Researcher: The target is the prophage CP4-57 regulatory protein AlpA from an unclassified Janthinobacterium, or one domain of it: MSTTTEVRKFLRLPSVIDIVGIQRTAIYDRIKKGTFPAPISLGPRAVVWDSTAIADWQDKIIAEAQGPAAKS

The starting binder is a nanobody, numbered sequentially along its chain: DVQLVESGGGLVQAGGSLRVSCAASGRDAYKLAMGWFRQAPGKEREFVAAISFGGRLTYYADSVKGRFTISRDSAKNTVYLQMNSLKPEDTAVYYCAASDKYLRYYGLPEDYVDYWGQGTQVTVSS

Folding the sequences together gives this model.
């Protein structure tokens, strides 16, 4: 499938922190409040994040920073 | 303040198809995750499908996977539920739901829902 440009990745927490720029405590606080994607459990103490979910979240954060009045 | 208006409900024969729509309006409508719940008479309201803000992620209840497809048109702040291969047990009032929270990996929890539509009746005859 060459027309889809991005390979979905399962990201561990250190990679998530590096990509989104917020630390472990802030990530988990947001998950609890529903304002950040929850991880997928691969087993006991083994969690990953879907890179597609992270991208969707980043899109929302950028859209919120721009506000509704800035776009048509 | 967000308003949700459903349309497209009706009566359809088993095996048939129906598409319901939900238009979101209001200042914050552009940034919502959206989805559908349904409630049959005498039963608790149950999750049907959800789509993320950016449309990258979709979720379906097991009972509708492969038969229902959720999509959205971000320019119109409208979400659609295409229902194929309908069964009598799909008969319910279908409610549009919207949330400012990010979806869970299993869909949209009912306690996340900030806004509800009035519902549209879908009736599937045998």
């Amino acid at each position: 499938m060459s027309t889809t440009t991005e390979v979905r990745k399962f990201l561990r927490l250190p990679s998530v922190i590096d990509i989104v720029g917020i630390q472990r405590t802030a990530i988990y606080d947001r998950i609890k409040k529903g304002t950040f994607p929850a991880p997928i459990s691969l087993g006991p103490r083994a969690v990953v994040w879907d890179s597609t979910a992270i991208a969707d979240w980043q899109d929302k954060i950028i859209a919120e920073a721009q506000g509704p009045a800035a776009k048509s | 303040d967000v308003q949700l208006v459903e349309s497209g409900g009706g009566l359809v024969q088993a095996g048939g198809s129906l598409r319901v729509s939900c238009a979101a309006s209001g200042r914050d409508a552009y940034k919502l995750a959206m989805g559908w719940f349904r409630q049959a008479p005498g039963k608790e309201r149950e999750f049907v499908a959800a789509i993320s803000f950016g449309g990258r992620l979709t979720y379906y209840a097991d009972s509708v996977k492969g038969r229902f497809t959720i999509s959205r048109d971000s320019a119109k702040n409208t979400v659609y539920l295409q229902m194929n291969s309908l069964k009598p047990e799909d008969t319910a009032v279908y409610y549009c739901a919207a949330s400012d929270k990010y979806l869970r990996y299993y869909g949209l929890p009912e306690d996340y829902v900030d806004y509800w539509g009035q519902g549209t009746q879908v009736t599937v005859s045998s």

Where does it sit?

Modeller: Its CDR1 and CDR2 loops meet a target helix carrying Asp56, Asp59, Lys60 and Glu64, while CDR3 covers the target's Gly34 to Ala38 loop. All structures and outcomes here are computed, and none is measured.

Researcher: What about Gly54→Ser with Tyr102→Glu? The glycine's backbone hydrogen-bonds to target Asp56. The tyrosine shares a backbone bond with target Gly34 and rests on Phe36, Pro37 and Trp57.

Modeller: This variant ranks far higher and becomes the running best. Ser54 adds a side-chain hydrogen bond to target Asp56. Glu102 keeps the tyrosine's contacts, touches target Thr35 and forms a salt bridge with Lys60, despite the like charge of Asp56 nearby. Either new bond could explain the gain.

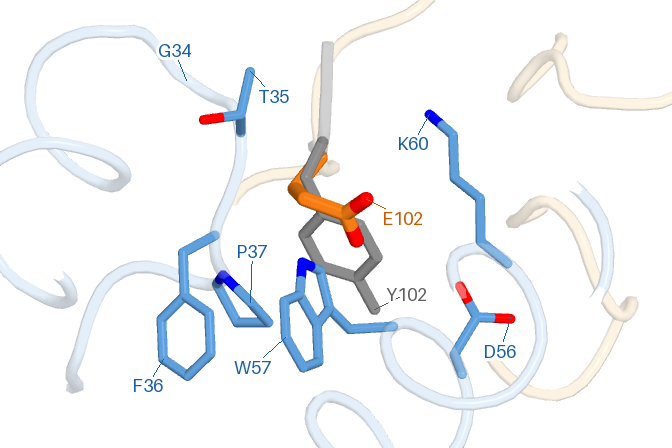
Tyr102→Glu near target Gly34, Trp57 and Lys60, with the old side chain gray, the new one orange and target residues blue. Throughout, dashed lines are the polar contacts of just the one model drawn; the text goes by what most predictions agree on, which may be fewer bonds.

Researcher: And Lys101→Tyr with Glu102→Pro? The lysine lies against target Gly34, and the glutamate bonds to Gly34 and Lys60.

Modeller: It ranks far lower. Tyr101 still meets target Gly34, but Pro102 loses both bonds and the Trp57 contact. Proline has neither a backbone NH nor a charge, which probably matters here.

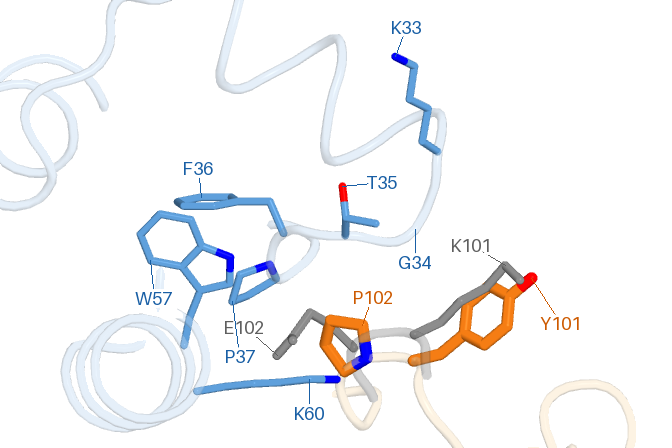
Glu102→Pro and Lys101→Tyr beside target Gly34, Trp57 and Lys60.

Researcher: How about Asp100→Glu and Arg104→Trp? The aspartate's backbone bonds to target Lys60, and the arginine touches Ala38.

Modeller: The pair is expected to hurt. Both contacts survive, but binder Lys31 loses its salt bridge to target Glu64, and binder Phe53 leaves Ala63. The larger side chains may shift the fit.

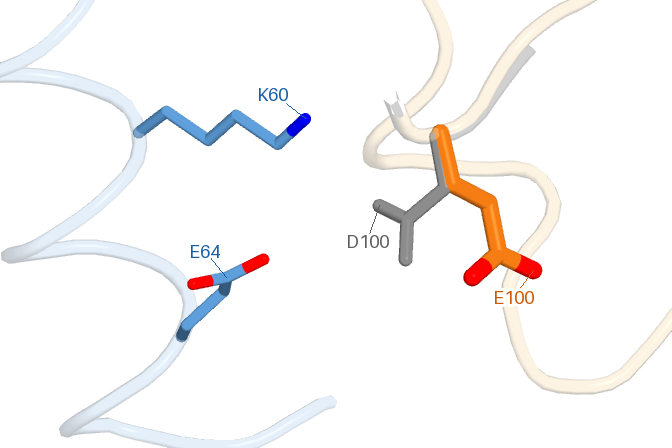
Asp100→Glu near target Lys60 and Glu64.

Researcher: What of Tyr105→Ala and Tyr112→Lys? The first ring now rests on target Ile40, and the second grazes Gly34.

Modeller: That ranks lower. Neither replacement keeps a steady contact, so losing some peripheral packing is the likely cost.

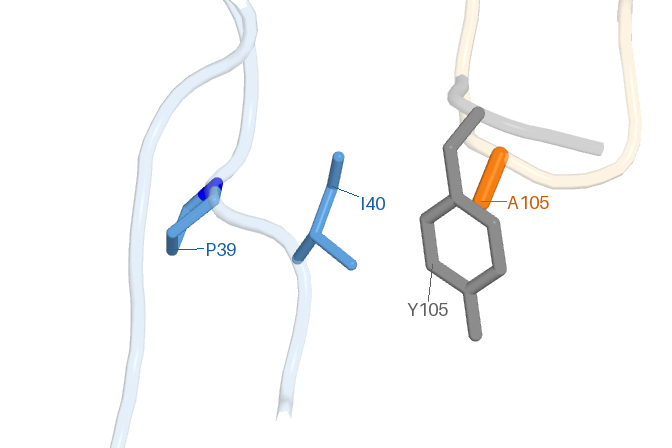
Tyr105→Ala beside target Pro39 and Ile40.

Researcher: Suppose Ser54→Gly, Glu102→Tyr and Tyr106→Asp come together. The serine bonds to target Asp56, the glutamate pairs with Lys60, and Tyr106 has no regular partner.

Modeller: They are expected to reduce affinity greatly. Tyr102 finds the backbone of target Ala53, but the serine's side-chain bond and the salt bridge vanish, as do contacts with target Ala38 and Ile40. One new hydrogen bond apparently cannot compensate.

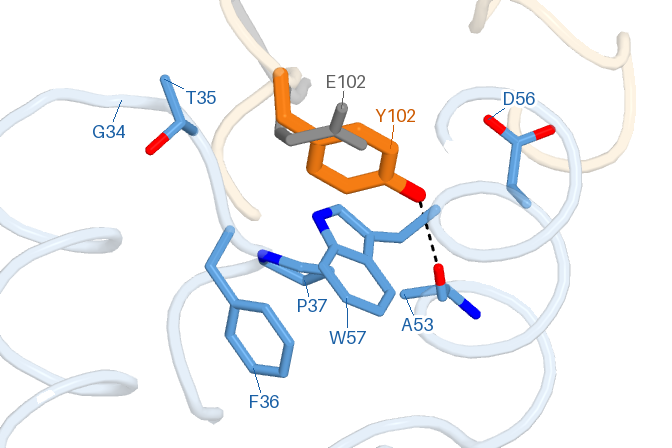
Glu102→Tyr among target Pro37, Ala53, Asp56 and Trp57.

Researcher: In CDR1, what about Lys31→Leu and Leu32→Tyr? The lysine pairs with target Glu64, while the leucine makes no lasting contact.

Modeller: The variant ranks lower. Tyr32 reaches target Thr35 and Lys60, and other contacts form, but Leu31 cannot make a salt bridge. Binder Asp100 and Glu102 also lose their bonds to target Lys60, suggesting that the new ring displaces useful partners.

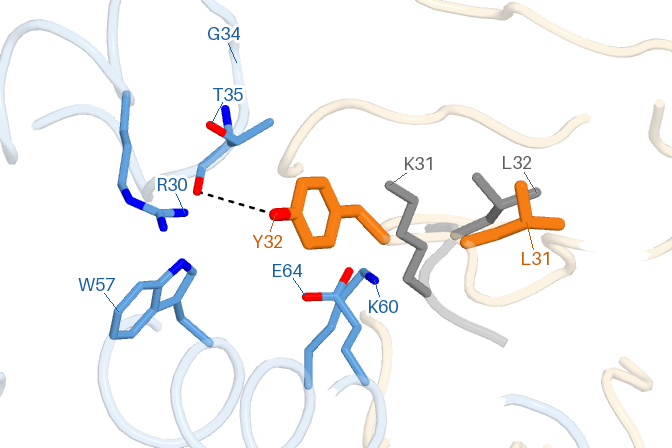
Leu32→Tyr and Lys31→Leu near target Thr35, Lys60 and Glu64, with the old binder overlaid on the new pose.

Researcher: And Leu32→Ile, Glu102→Tyr and Tyr105→Asp? Leu32 has no steady partner, Glu102 pairs with target Lys60, and Tyr105 covers Ile40.

Modeller: These are expected to hurt badly. Ile32 still has no partner, Asp105 only skims target Ile40, and Tyr102 touches Lys60 without pairing charges. Binder Lys31 loses its salt bridge too. Since Ser54 is still present, its bond seems insufficient to offset these losses.

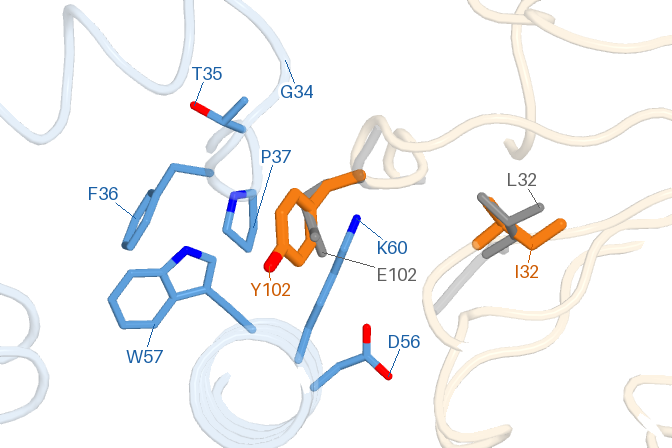
Glu102→Tyr and Leu32→Ile with target Gly34, Trp57 and Lys60.

Researcher: Consider Tyr30→Thr, Lys101→Tyr and Glu102→Met. The original residues meet target Ala63, Gly34 and Lys60, respectively.

Modeller: This ranks far lower, with no reliable placement on the target. Methionine resembles glutamate in length but lacks its charge, a plausible cause that cannot be separated from the other substitutions.

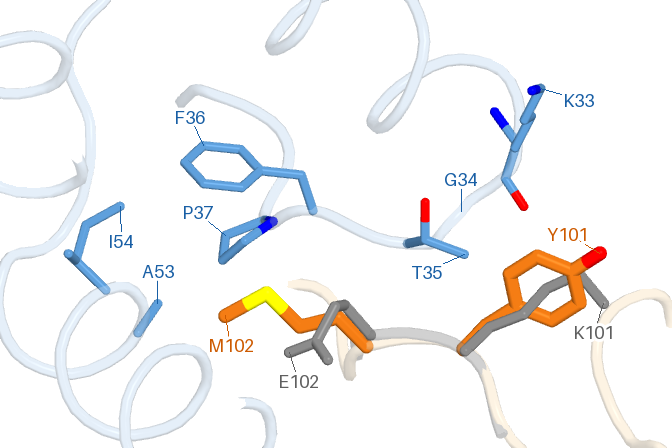
Glu102→Met and Lys101→Tyr near target Gly34 to Pro37, overlaid on the earlier design's pose.

Researcher: What happens with Asp100→Gln, Tyr105→Asn and Tyr112→Phe? The aspartate's backbone holds target Lys60, Tyr105 lies on Ile40, and Tyr112 brushes Gly34.

Modeller: They are expected to enhance affinity, and all three enter the running best. Gln100 keeps the backbone bond, Phe112 settles against target Gly34, and Asn105 only grazes Ile40. Binder Arg104 gains hydrogen bonds to the backbone of target Ile31 and Phe36. Those bonds may help, as may removing a negative charge near target Glu64, but no substitution can be credited alone.

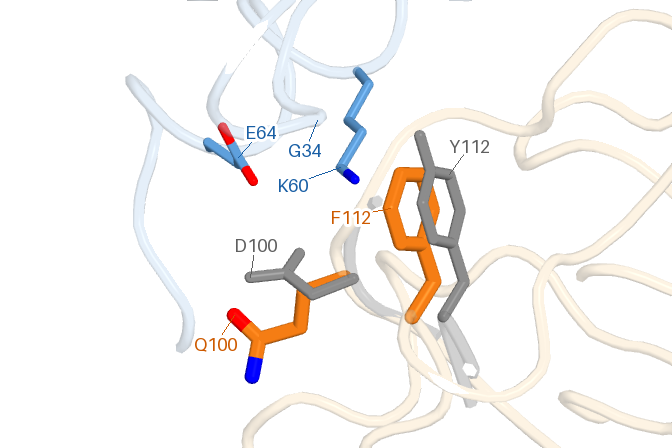
Asp100→Gln and Tyr112→Phe with target Gly34, Lys60 and Glu64.

Researcher: From there, how do Lys31→Leu and Arg104→Tyr fare? The lysine touches target Glu64, and the arginine has those two backbone bonds plus the Ala38 contact.

Modeller: Far lower in rank. Leu31 meets target Ala63 and Glu64, but Tyr104 loses both bonds and scarcely reaches Ala38. Arginine can donate hydrogen bonds to several carbonyls at once, which tyrosine presumably cannot match.

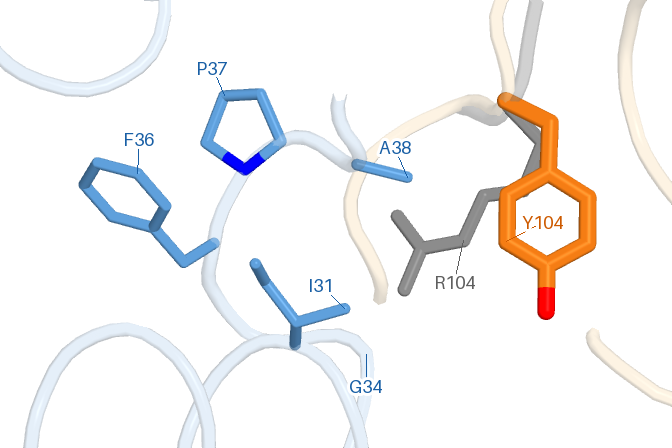
Arg104→Tyr beside target Ile31, Phe36 and Ala38.

Researcher: What about Ser52→Tyr, Ser54→Asp and Lys101→Ile? Both serines hydrogen-bond to target Asp56, and the lysine lies by Gly34.

Modeller: They are expected to reduce affinity sharply, and the pose becomes uncertain. A bulky ring and a negative charge probably suit target Asp56 much less than two small hydroxyls do.

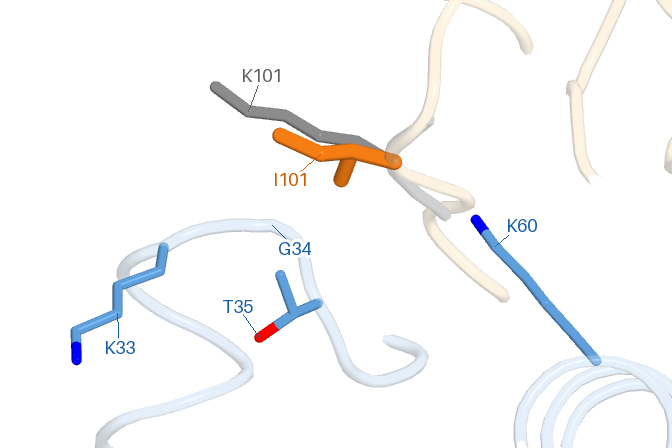
Lys101→Ile near target Lys33, Gly34 and Thr35, overlaid on the earlier design's pose.

Researcher: And Ser54→Tyr, Arg56→Gly and Leu57→Glu? The serine bonds to target Asp56, the arginine pairs with Glu6 and Asp59, and the leucine covers Thr52 and Ala53.

Modeller: This variant ranks far lower and has no dependable pose. Swapping a positive charge for a negative one in a loop facing acidic residues is likely unfavorable, and the tyrosine may crowd the helix.

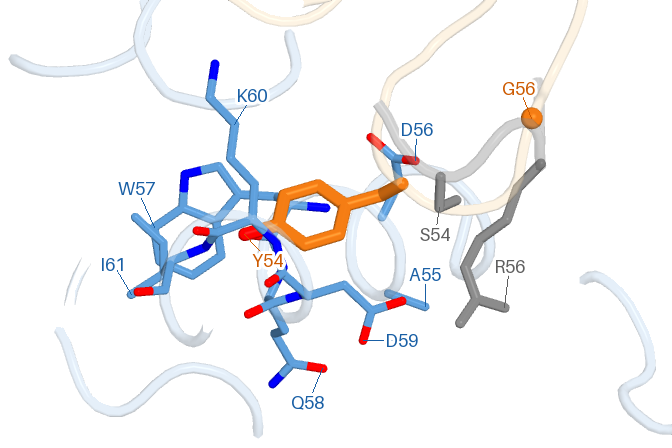
Ser54→Tyr and Arg56→Gly along target Ala55 to Ile61, overlaid on the earlier design's pose.

Researcher: How about Arg27→Glu with Lys101→Leu? The arginine just brushes target Pro68, and the lysine rests against Gly34.

Modeller: They are expected to hurt. Both contacts persist, though binder Arg104 loses its bond to target Phe36. The direct contacts do not explain the drop.

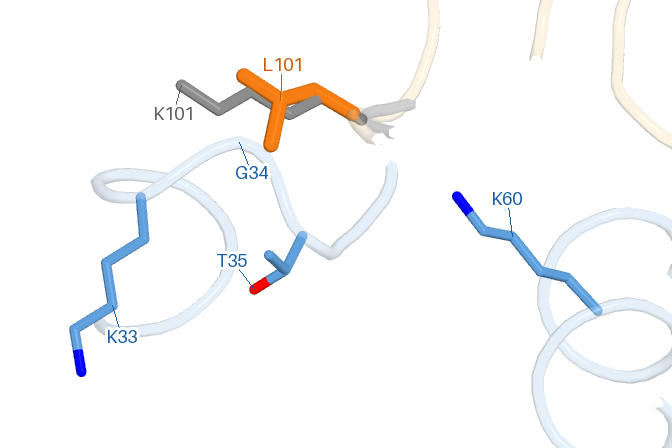
Lys101→Leu beside target Lys33, Gly34 and Thr35.

Researcher: What of Gln100→Asp, Glu102→Tyr and Pro109→Lys? The glutamine and glutamate both engage target Lys60, while the proline makes no steady contact.

Modeller: The combination ranks far lower. Asp100 takes over the salt bridge to target Lys60 but sits near the like-charged Glu64. Tyr102 bonds to target Ala53 and Asp56, Lys109 finds no partner, and binder Arg104 loses its Phe36 bond. Position 102 seems the better home for the negative charge.

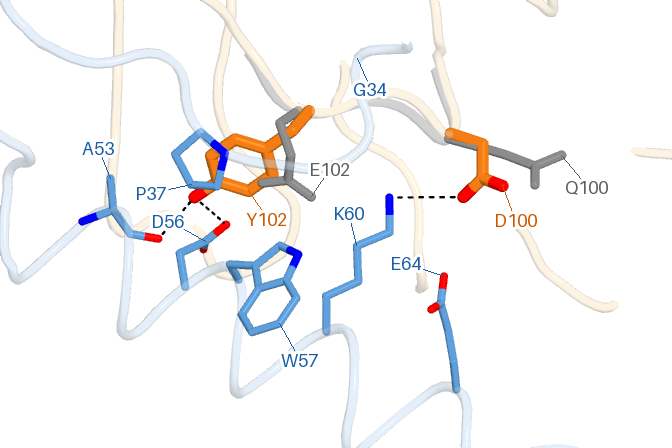
Glu102→Tyr and Gln100→Asp with target Ala53, Asp56, Lys60 and Glu64.

Researcher: And Ser54→Asp with Leu57→Arg? The serine bonds to target Asp56, and the leucine sits on Thr52 and Ala53.

Modeller: These are expected to hurt greatly, and the binder has no trustworthy placement. Asp54 would face another carboxylate, and Arg57 would put a charge on a small uncharged patch. Either could be responsible.

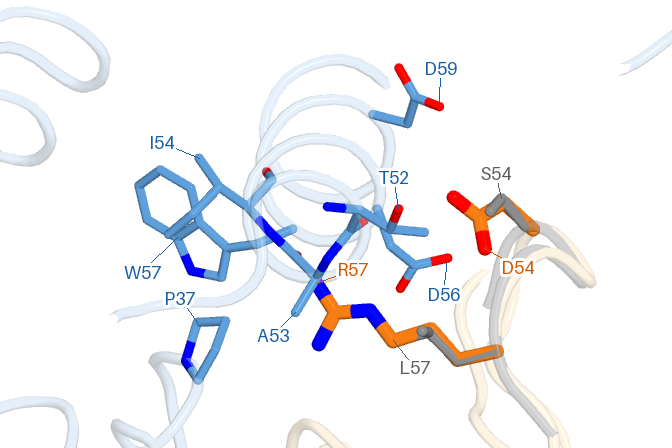
Leu57→Arg and Ser54→Asp near target Thr52, Ala53 and Asp56, overlaid on the earlier design's pose.

Researcher: What about Lys31→His and Gln100→Leu? The lysine touches target Glu64, and the glutamine's backbone bonds to Lys60.

Modeller: It ranks lower. His31 touches target Lys60 and Glu64, and Leu100 keeps the backbone bond, so the contacts offer little explanation. This charged surface may prefer the lysine's charge or the glutamine's polarity.

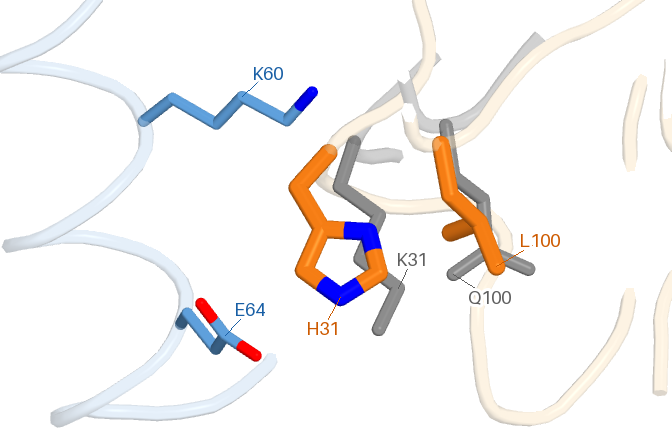
Lys31→His and Gln100→Leu beside target Lys60 and Glu64.

Researcher: Take Tyr30→Trp, Ser54→Gly and Arg56→Asn. The tyrosine meets target Ala63, the serine bonds to Asp56, and the arginine bridges Glu6 and Asp59.

Modeller: Together they are expected to reduce affinity. Trp30 spreads onto target Glu64 and Pro68, but Gly54 keeps only its backbone bond and Asn56 makes neither salt bridge. The wider packing apparently does not repay the polar losses.

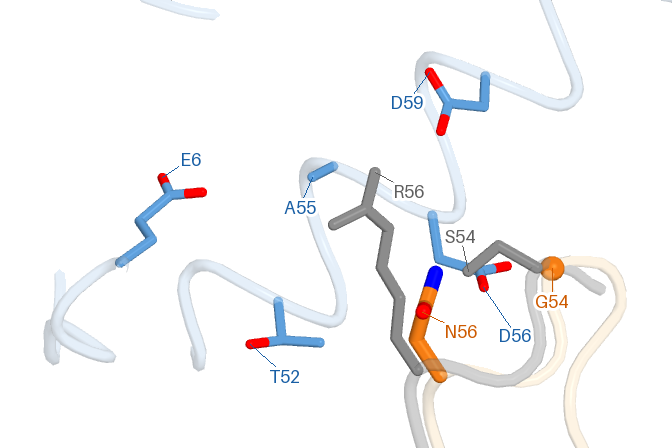
Arg56→Asn and Ser54→Gly with target Glu6, Asp56 and Asp59.

Researcher: How do Leu57→Phe, Lys101→Ser and Phe112→Leu do? The leucine covers target Thr52 and Ala53, and the other two touch Gly34.

Modeller: The variant ranks far lower, and its position is unresolved. Phe57 may be too large for its patch, while the smaller Ser101 and Leu112 may give CDR3 less support.

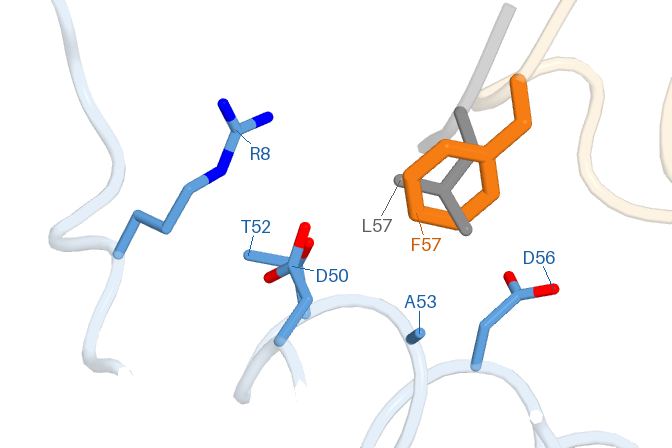
Leu57→Phe near target Arg8, Asp50, Thr52 and Ala53.

Researcher: And Tyr30→Asp, Arg56→Pro and Arg104→Trp? The tyrosine touches target Ala63, Arg56 pairs with Glu6 and Asp59, and Arg104 bonds to the Ile31 and Phe36 backbone.

Modeller: They are expected to hurt severely, with no convincing pose. Removing both arginines probably weakens two separate anchors, and proline may also distort CDR2.

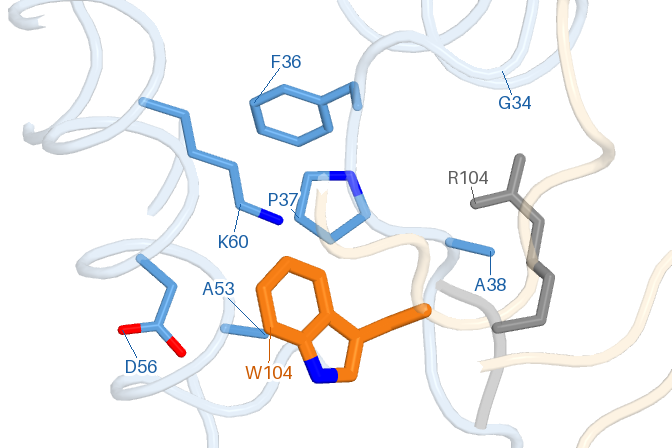
Arg104→Trp near target Gly34, Phe36, Pro37 and Ala38.

Researcher: Which design is best overall?

Modeller: The one carrying Gly54→Ser, Asp100→Gln, Tyr102→Glu, Tyr105→Asn and Tyr112→Phe. It ranks far higher than the start, and its interface is predicted with moderate confidence: DVQLVESGGGLVQAGGSLRVSCAASGRDAYKLAMGWFRQAPGKEREFVAAISFSGRLTYYADSVKGRFTISRDSAKNTVYLQMNSLKPEDTAVYYCAASQKELRNYGLPEDFVDYWGQGTQVTVSS

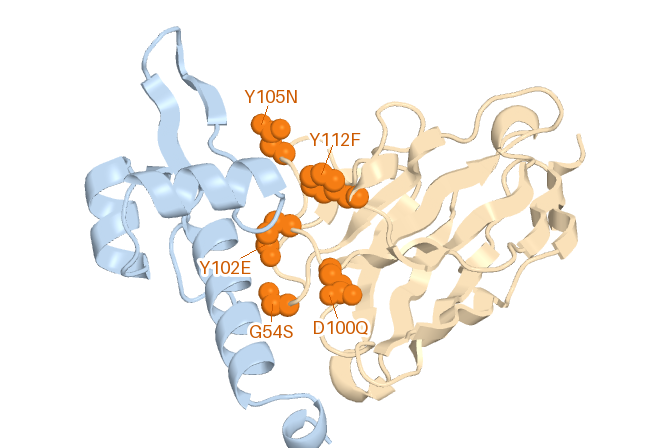
The whole final complex, with the target pale blue, the binder pale orange and side chains that differ from the start as orange spheres.

Researcher: What does this target want from a binder?

Modeller: Substitutions always come in groups here, so individual roles are inferred. In CDR3, the predictions favor glutamate at 102, pairing with target Lys60 while its backbone holds Gly34; every variant replacing that glutamate ranks far lower. They also favor arginine at 104 for the target's backbone, neutral polar glutamine at 100, and Lys101 and Phe112 against target Gly34.

In CDR2, they favor small hydroxyl side chains at 52 and 54 for target Asp56, arginine at 56 for target Glu6 and Asp59, and leucine at 57 over target Thr52 and Ala53. Binder Tyr30, Lys31 and Phe53 complete the contact with the helix.

They disfavor acidic or bulky residues facing target Asp56, a ring at binder position 32 intruding on target Lys60, and trading salt bridges or hydrogen bonds for more aromatic contact.